# A nanobody against an Accumulibacter S30EA protein

The target is a sigma 54 modulation protein / S30EA ribosomal protein from an unclassified Candidatus Accumulibacter, possibly just one domain of it. The site lies mainly on its β-strands, with a loop and a helix alongside.

Target sequence: MRMKIQIQIQVISLPRAAALRRHASAQIKAALLRFPDIVESVSVQLSDITGPDRGGVDKLCRTVIRFRHSALWLIEELGSDMHQVIDRAANRVQECVSRQASCRPT

Starting nanobody (VHH): QVQLVESGGGLVQAGDSLTLSCAASGRTSKLLAMGWFRQHPGKEREFVASILWFINFTYYADSVKGRFTISRDDVKNMVYLQMNSLKPEDTAVYYCAALDEDNARDPGGLYNYWGQGTQVTVSS

Here is the predicted structure of the unmutated complex.
């Protein structure tokens, strides 16, 4: 029996939110493609962190993977370009899920 | 570091409603999620409902969807479980649980703070 993975993406205080949401959704879906049965949901928050006198490295992607056994994994990526931040987060999601799918009985 | 205190359990009849409350105190600034689990006599603890803190997303076990609602009060650091249309099979000890961000990063984790539990008994 195959269950649909819930993907929720929230964008806070960033321009072109619809485009960012589409990009993040596509990257997360690609990351989960080979392991559809062990992830229940992925929640992503994209935001611009405000510093008092800083620009540059202020784009944050917080991703929570909820596995079917109720374990939660938090992945955080920070950078200056939100597309690159999203891409790094998706790569870490794929690595995390791959590790869980191939985890030995331990 | 985080203390959880449940309240609101009791004895009710099938079809009744009941609200459980959970107060979180201590170092609550890094909480990632809070939720409810329950344990039937002689069985393992099972997931009921949870809520993520930073994105306000909720999750429910299939057995309670449509009947139970989890909610939160960020100012008071409270989480509530509204239980409607209660059935005898909902009889269990209900535990409030929380997970902080540090325990969710590597290797990823299960809920690591637990309350004392509150008994809910639903009679026919």
């Amino acid at each position: 029996m195959r269950m649909k993975i819930q993907i929720q993406i929230q964008v806070i205080s960033l321009p072109r939110a619809a485009a960012l949401r589409r990009h993040a959704s596509a990257q997360i879906k690609a990351a989960l493609l080979r392991f559809p049965d062990i992830v229940e949901s992925v929640s992503v928050q994209l935001s611009d962190i405000t510093g008092p006198d800083r620009g540059g490295v202020d784009k944050l992607c917080r991703t929570v993977i909820r596995f079917r056994h109720s374990a939660l994994w938090l992945i955080e990526e920070l950078g200056s370009d939100m597309h690159q931040v999203i891409d790094r987060a998706a790569n870490r999601v794929q690595e995390c899920v791959s590790r869980q799918a191939s985890c030995r009985p331990t | 570091q985080v203390q959880l205190v449940e309240s609101g359990g009791g004895l009710v009849q099938a079809g009744d409603s009941l609200t459980l409350s959970c107060a979180a105190s201590g170092r609550t600034s890094k909480l990632l999620a809070m939720g409810w689990f329950r344990q039937h006599p002689g069985k393992e603890r099972e997931f009921v409902a949870s809520i993520l803190w930073f994105i306000n997303f909720t999750y429910y076990a299939d057995s309670v969807k449509g009947r139970f609602t989890i909610s939160r009060d960020d100012v008071k650091n409270m989480v509530y479980l509204q239980m409607n249309s209660l059935k005898p099979e909902d009889t269990a000890v209900y535990y409030c649980a929380a997970l902080d961000e540090d325990n969710a990063r590597d290797p990823g984790g299960l809920y690591n703070y637990w309350g004392q539990g509150t008994q809910v008994t639903v009679s026919s």

All structures and effects on binding here are computational judgments of a modelled interface, not measurements. Numbering runs sequentially along each chain and follows no antibody scheme. Mutations are always in the binder, and target residues are labelled as such. Each variant is compared with its parent, the best design up to that point.

## The CDR loops and the target's strands

A104 in CDR3 forms a backbone-to-backbone hydrogen bond with target L74. Does A104→K disrupt association with the target?

Prediction: Yes, severely, and the parent stays. No reliable pose emerges. A long, charged lysine probably fits poorly where the two backbones come so close.

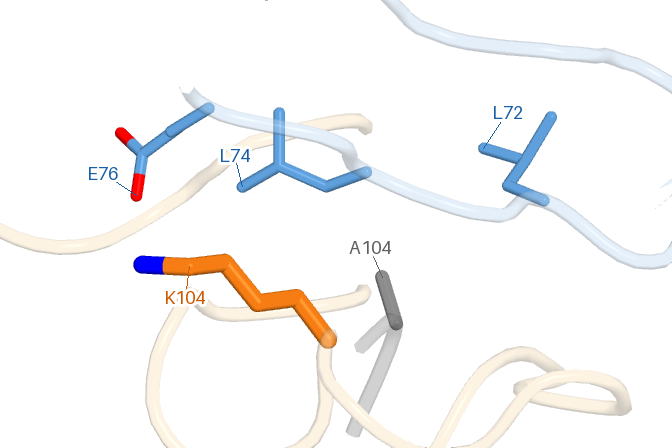
A104→K overlaid on the parent's pose near target L72, L74 and E76, with the old side chain gray, the new one orange and target residues blue. Each close-up shows one of several predicted models, with close polar atoms joined by dashes; some don't hold up in repeat predictions, and the text doesn't count them.

W53 in CDR2 has no lasting target contact, and P107 in CDR3 grazes target W73. Do W53→V and P107→K together improve complementarity?

Prediction: Yes, binding improves, and this variant becomes the parent. V53 still makes no lasting contact, and K107 only brushes target L72 and W73. However, binder D106 gains a backbone hydrogen bond with target L74 and a salt bridge with target R92. Binder S50 gains a hydrogen bond to target R66, while binder L32 leaves target L72. The benefit may come indirectly from loop shape, and neither mutation can be credited alone.

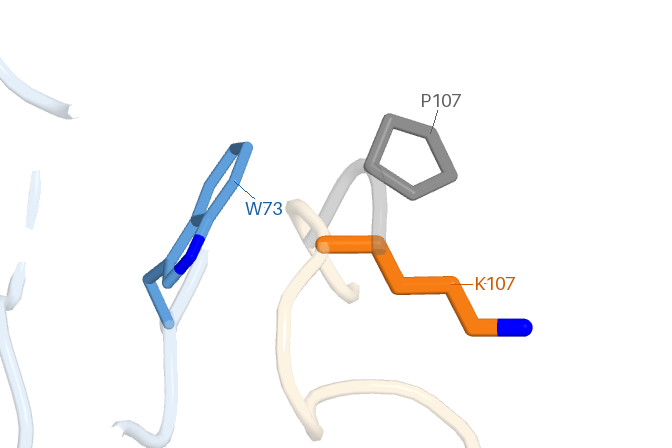
P107→K beside target W73.

L52 in CDR2 rests on target V64, and L99 in CDR3 on target L72. Does a variant with L52→F and L99→F bind better or worse than the parent?

Prediction: Much worse, so it is dropped. It has no dependable pose. Both positions remain hydrophobic, which suggests that one or both rings are too bulky.

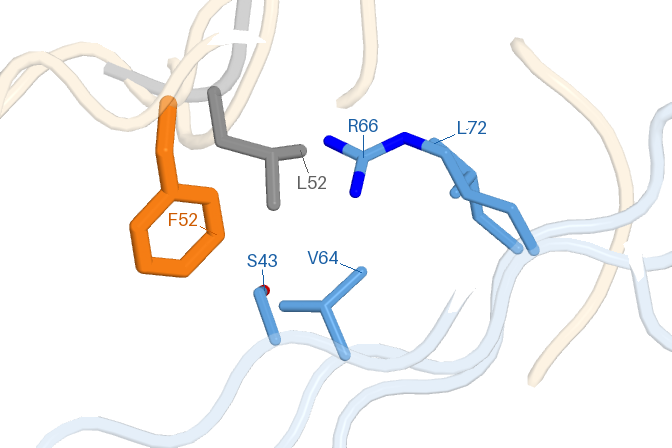
L52→F among target S43, V64, R66 and L72.

L32 in CDR1 lies against target V64, while D106 has its backbone bond to target L74 and salt bridge to target R92. Do L32→D and D106→W leave binding intact?

Prediction: No, they impair it greatly, and neither is kept. The complex cannot be placed with confidence. Burying a charge against hydrophobic side chains could be responsible, as could the bulky tryptophan.

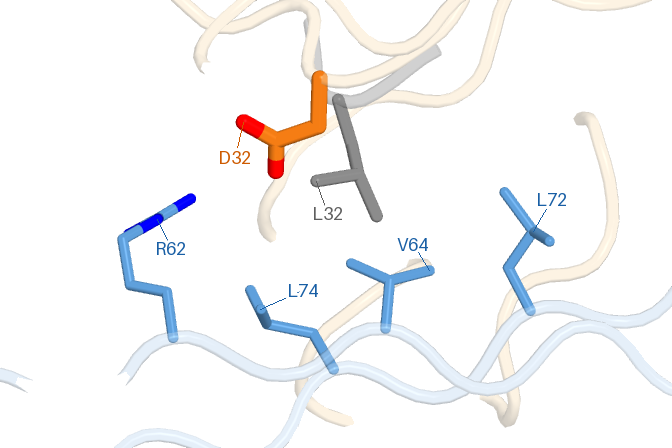
L32→D overlaid on the parent's pose near target R62, V64, L72 and L74.

## CDR2 and the middle of CDR3

T58 in CDR2 makes no consistent target contact. Were the binder to carry T58→L, how would it fare?

Prediction: Likely on par with the parent, which stays. Leucine makes no consistent contact either, so its extra hydrophobic surface appears to go unused.

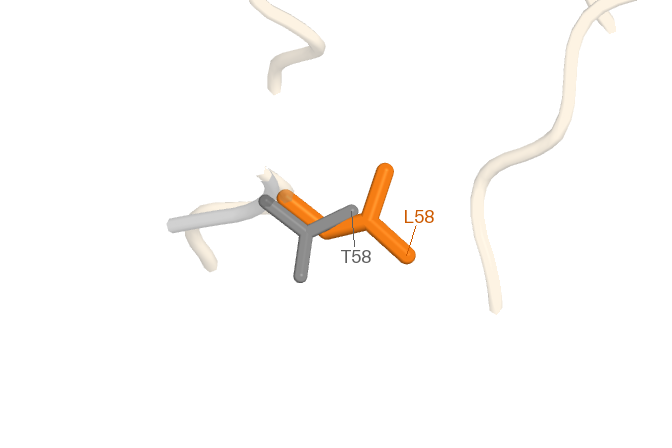
T58→L, with no target residue near enough to draw.

F54 in CDR2 lies on target Q45 and V64 and makes a backbone hydrogen bond to the former. A104 bonds to the backbone of target L74. How should a variant with F54→L and A104→F rank?

Prediction: Far below the parent, and it is set aside. No convincing pose is found. Leucine may cover too little of the sheet, or phenylalanine may crowd the backbone pairing at 104; the two effects cannot be separated.

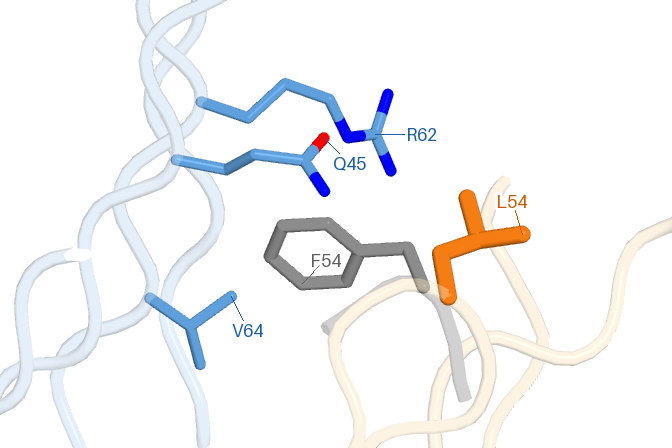
F54→L overlaid on the parent's pose near target Q45, R62 and V64.

D106 links CDR3 to target L74 through its backbone and to target R92 through its charge. Does D106→N disrupt association?

Prediction: No, association is about the same, and the parent stays. N106 loses both links and only skims target W73. Binder I55 also leaves target S43, and binder R105 leaves target L74. The salt bridge seems dispensable, perhaps because water competes for charges at the rim.

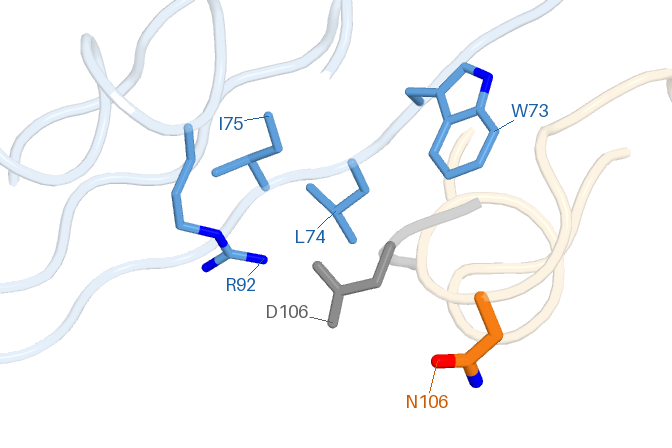
D106→N near target W73, L74, I75 and R92.

F57 in CDR2 spreads over target Q6, Q8 and S41, and A104 pairs with the backbone of target L74. Do F57→E and A104→I improve complementarity?

Prediction: No, binding worsens, and both are discarded. E57 hydrogen-bonds to target S43 but retains only target Q8 of the ring's partners. I104 presses against target L72, W73 and L74 without the backbone bond, and binder Y59 loses target E40. The new contacts apparently fail to repay the lost ring coverage or backbone pairing.

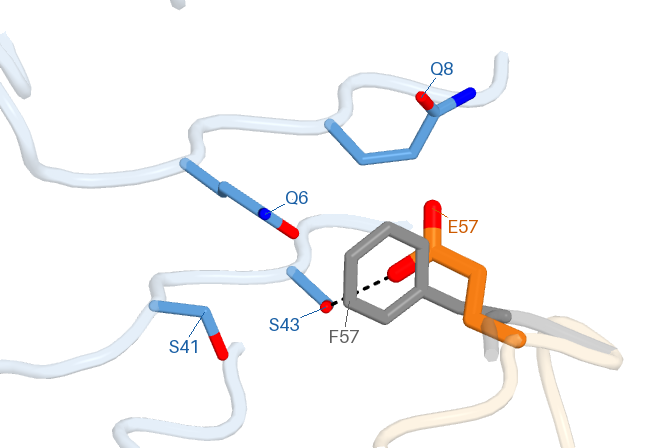
F57→E beside target Q6, Q8, S41 and S43.

## Around target L72

L99 sits against target L72. Does the L99→I variant bind better or worse than the parent?

Prediction: Better, and it becomes the parent. I99 touches the same leucine. Binder F47 gains packing on target R66 and binder F57 on target S43, while a few other contacts fade, including binder S50's hydrogen bond. Isoleucine keeps the size but branches nearer the backbone, which may seat the loop better, though the contacts do not settle this.

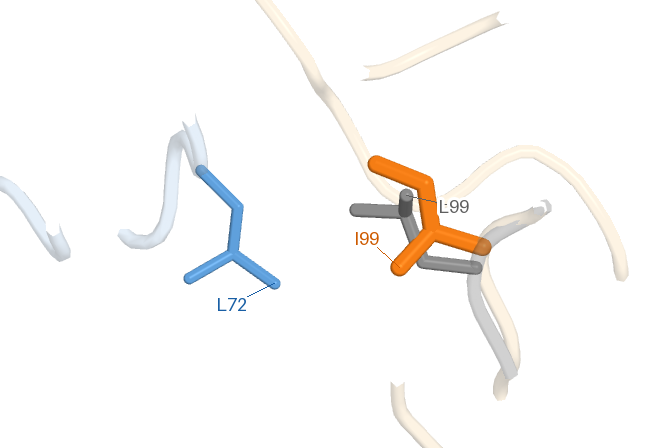
L99→I against target L72.

Y111 in CDR3 also leans on target L72. Does Y111→D leave binding intact?

Prediction: No, it impairs binding, so tyrosine stays. D111 has no lasting target contact. A short, charged side chain is presumably a poor cover for a leucine.

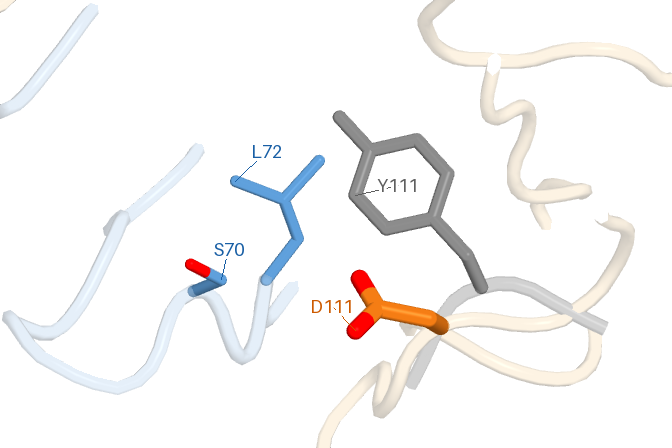
Y111→D near target S70 and L72.

G109 in CDR3 hydrogen-bonds to the backbone of target L72, and L110 rests on target A71. Were the binder to carry G109→L and L110→Y, how would it fare?

Prediction: Likely far worse than the parent, which is retained. Both local contacts survive, but binder L32, F47 and Y59 lose their packing on target L74, R66 and Q6, respectively. Added bulk or the loss of glycine's flexibility may shift the whole binder.

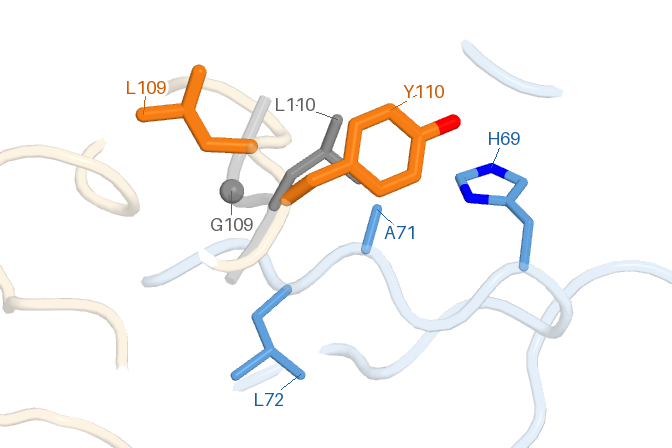
G109→L and L110→Y near target H69, A71 and L72.

The parent's Y111 ring contacts target L72. How should the Y111→F variant rank?

Prediction: Level with the parent, so it is not adopted. F111 keeps the contact. Taken with the aspartate result, this suggests that the ring matters and the hydroxyl adds little.

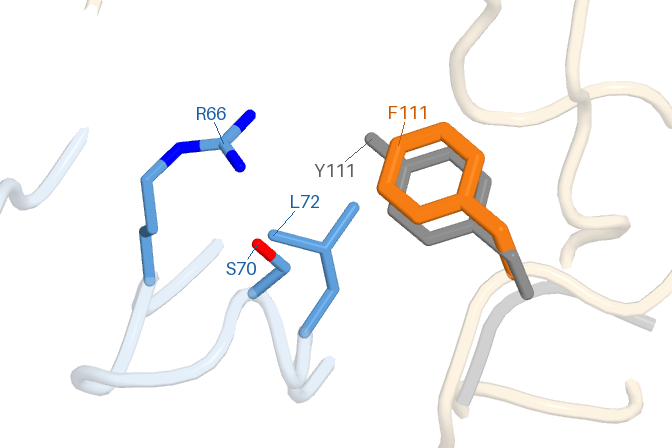
Y111→F near target R66, S70 and L72.

A33 in CDR1 only grazes target L72. Does A33→Q disrupt association?

Prediction: Yes, strongly, and alanine stays. Q33 now packs against target L72, and binder D106 regains its links to target L74 and R92, which are not steady in this parent. Yet binder F37 loses target S70, binder F57 loses target S43, and binder Y59 loses target Q6. The longer, polar side chain may act as a wedge.

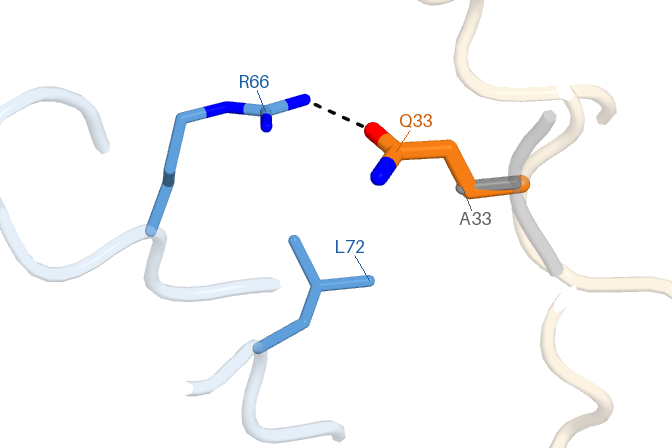
A33→Q near target R66 and L72.

## Across the sheet and along its edge

L32 covers target V64 and L74. Y59 in CDR2 lies across target Q6, S41 and R66 and hydrogen-bonds to target S43. Do L32→T and Y59→N improve complementarity?

Prediction: No, binding worsens sharply, and the pair is rejected. T32 barely reaches the hydrophobic patch. N59 hydrogen-bonds to target Q6 and S41 and still meets target R66, but binder D62 now sits near the like-charged target E40. Lost packing at either position probably outweighs the new bonds.

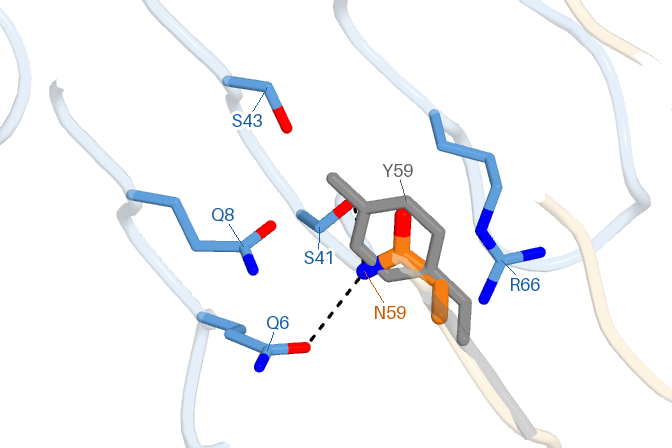
Y59→N among target Q6, Q8, S41, S43 and R66.

In the current parent, A104 lightly touches target L72, W73 and L74. Does the A104→S variant bind better or worse?

Prediction: Neither, it is about the same, and the parent stays. S104 hydrogen-bonds to the backbone of target L72 and pairs its own backbone with target L74. Serine is probably small enough to fit, with its new bonds merely replacing bonds to water.

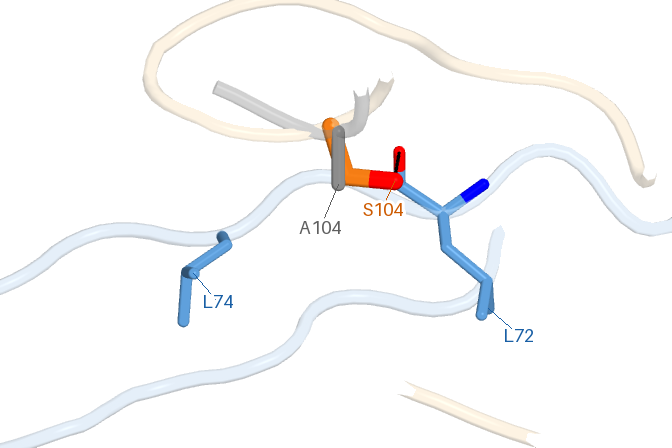
A104→S beside target L72 and L74.

E101 in CDR3 forms a salt bridge with target R62 and touches target L74, but lies near the like-charged target E76. Does E101→W leave binding intact?

Prediction: Yes, essentially untouched, and glutamate is kept. W101 lies against target R62 and L74. Ring packing and relief from repulsion may offset the lost salt bridge.

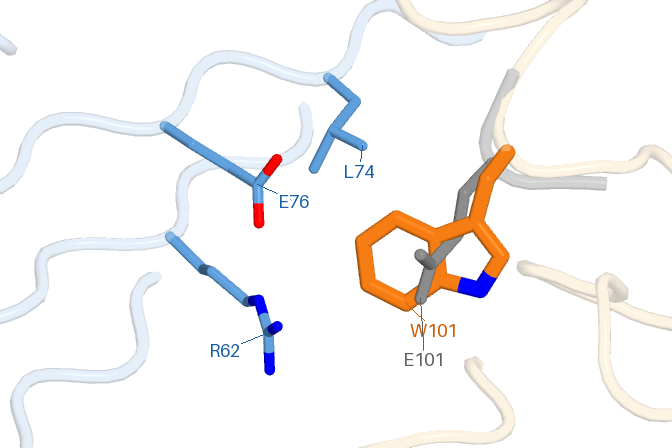
E101→W near target R62, L74 and E76.

G108 in CDR3 makes only glancing contact with target L72 and W73. Were the binder to carry G108→A, how would it fare?

Prediction: Likely better than the parent, and the mutation is carried forward. A108 settles against target W73, binder L32 gains packing on target L72, and binder D106 bridges to target R92 again. The added methyl plausibly fills a small gap and steadies the loop.

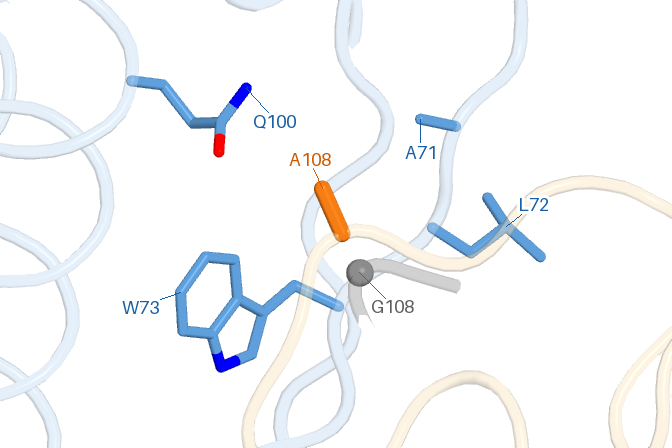
G108→A near target A71, L72, W73 and Q100.

## The whole interface

The best design carries W53→V, L99→I, P107→K and G108→A. It is predicted to bind far better than the start, with a confidently modelled interface.

Final sequence: QVQLVESGGGLVQAGDSLTLSCAASGRTSKLLAMGWFRQHPGKEREFVASILVFINFTYYADSVKGRFTISRDDVKNMVYLQMNSLKPEDTAVYYCAAIDEDNARDKAGLYNYWGQGTQVTVSS

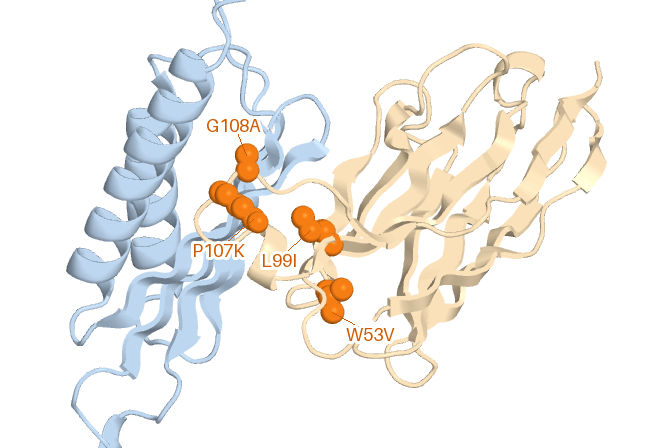
The final complex, with the target pale blue, the binder pale orange and side chains that differ from the start as orange spheres.

The predictions favor close hydrophobic cover of target V64, L72 and L74. Binder L32, L52 and I99 supply aliphatic side chains, and position 111 does best with a ring, either tyrosine or phenylalanine. CDR3 pairs with the target's backbone through A104 and G109, while A108 meets target W73 and L110 meets target A71. Small residues are favored at binder 33 and 104.

Across the sheet, the predictions support keeping binder F54 over target Q45, R62 and V64, F57 over target Q8 to Q10, and Y59 over target Q6, S41 and R66, although each was changed only alongside another mutation. The salt bridges from binder E101 and D106 each look replaceable. What the predictions disfavor is added bulk in the snug positions, charge against the hydrophobic patch, and giving up broad packing for extra hydrogen bonds.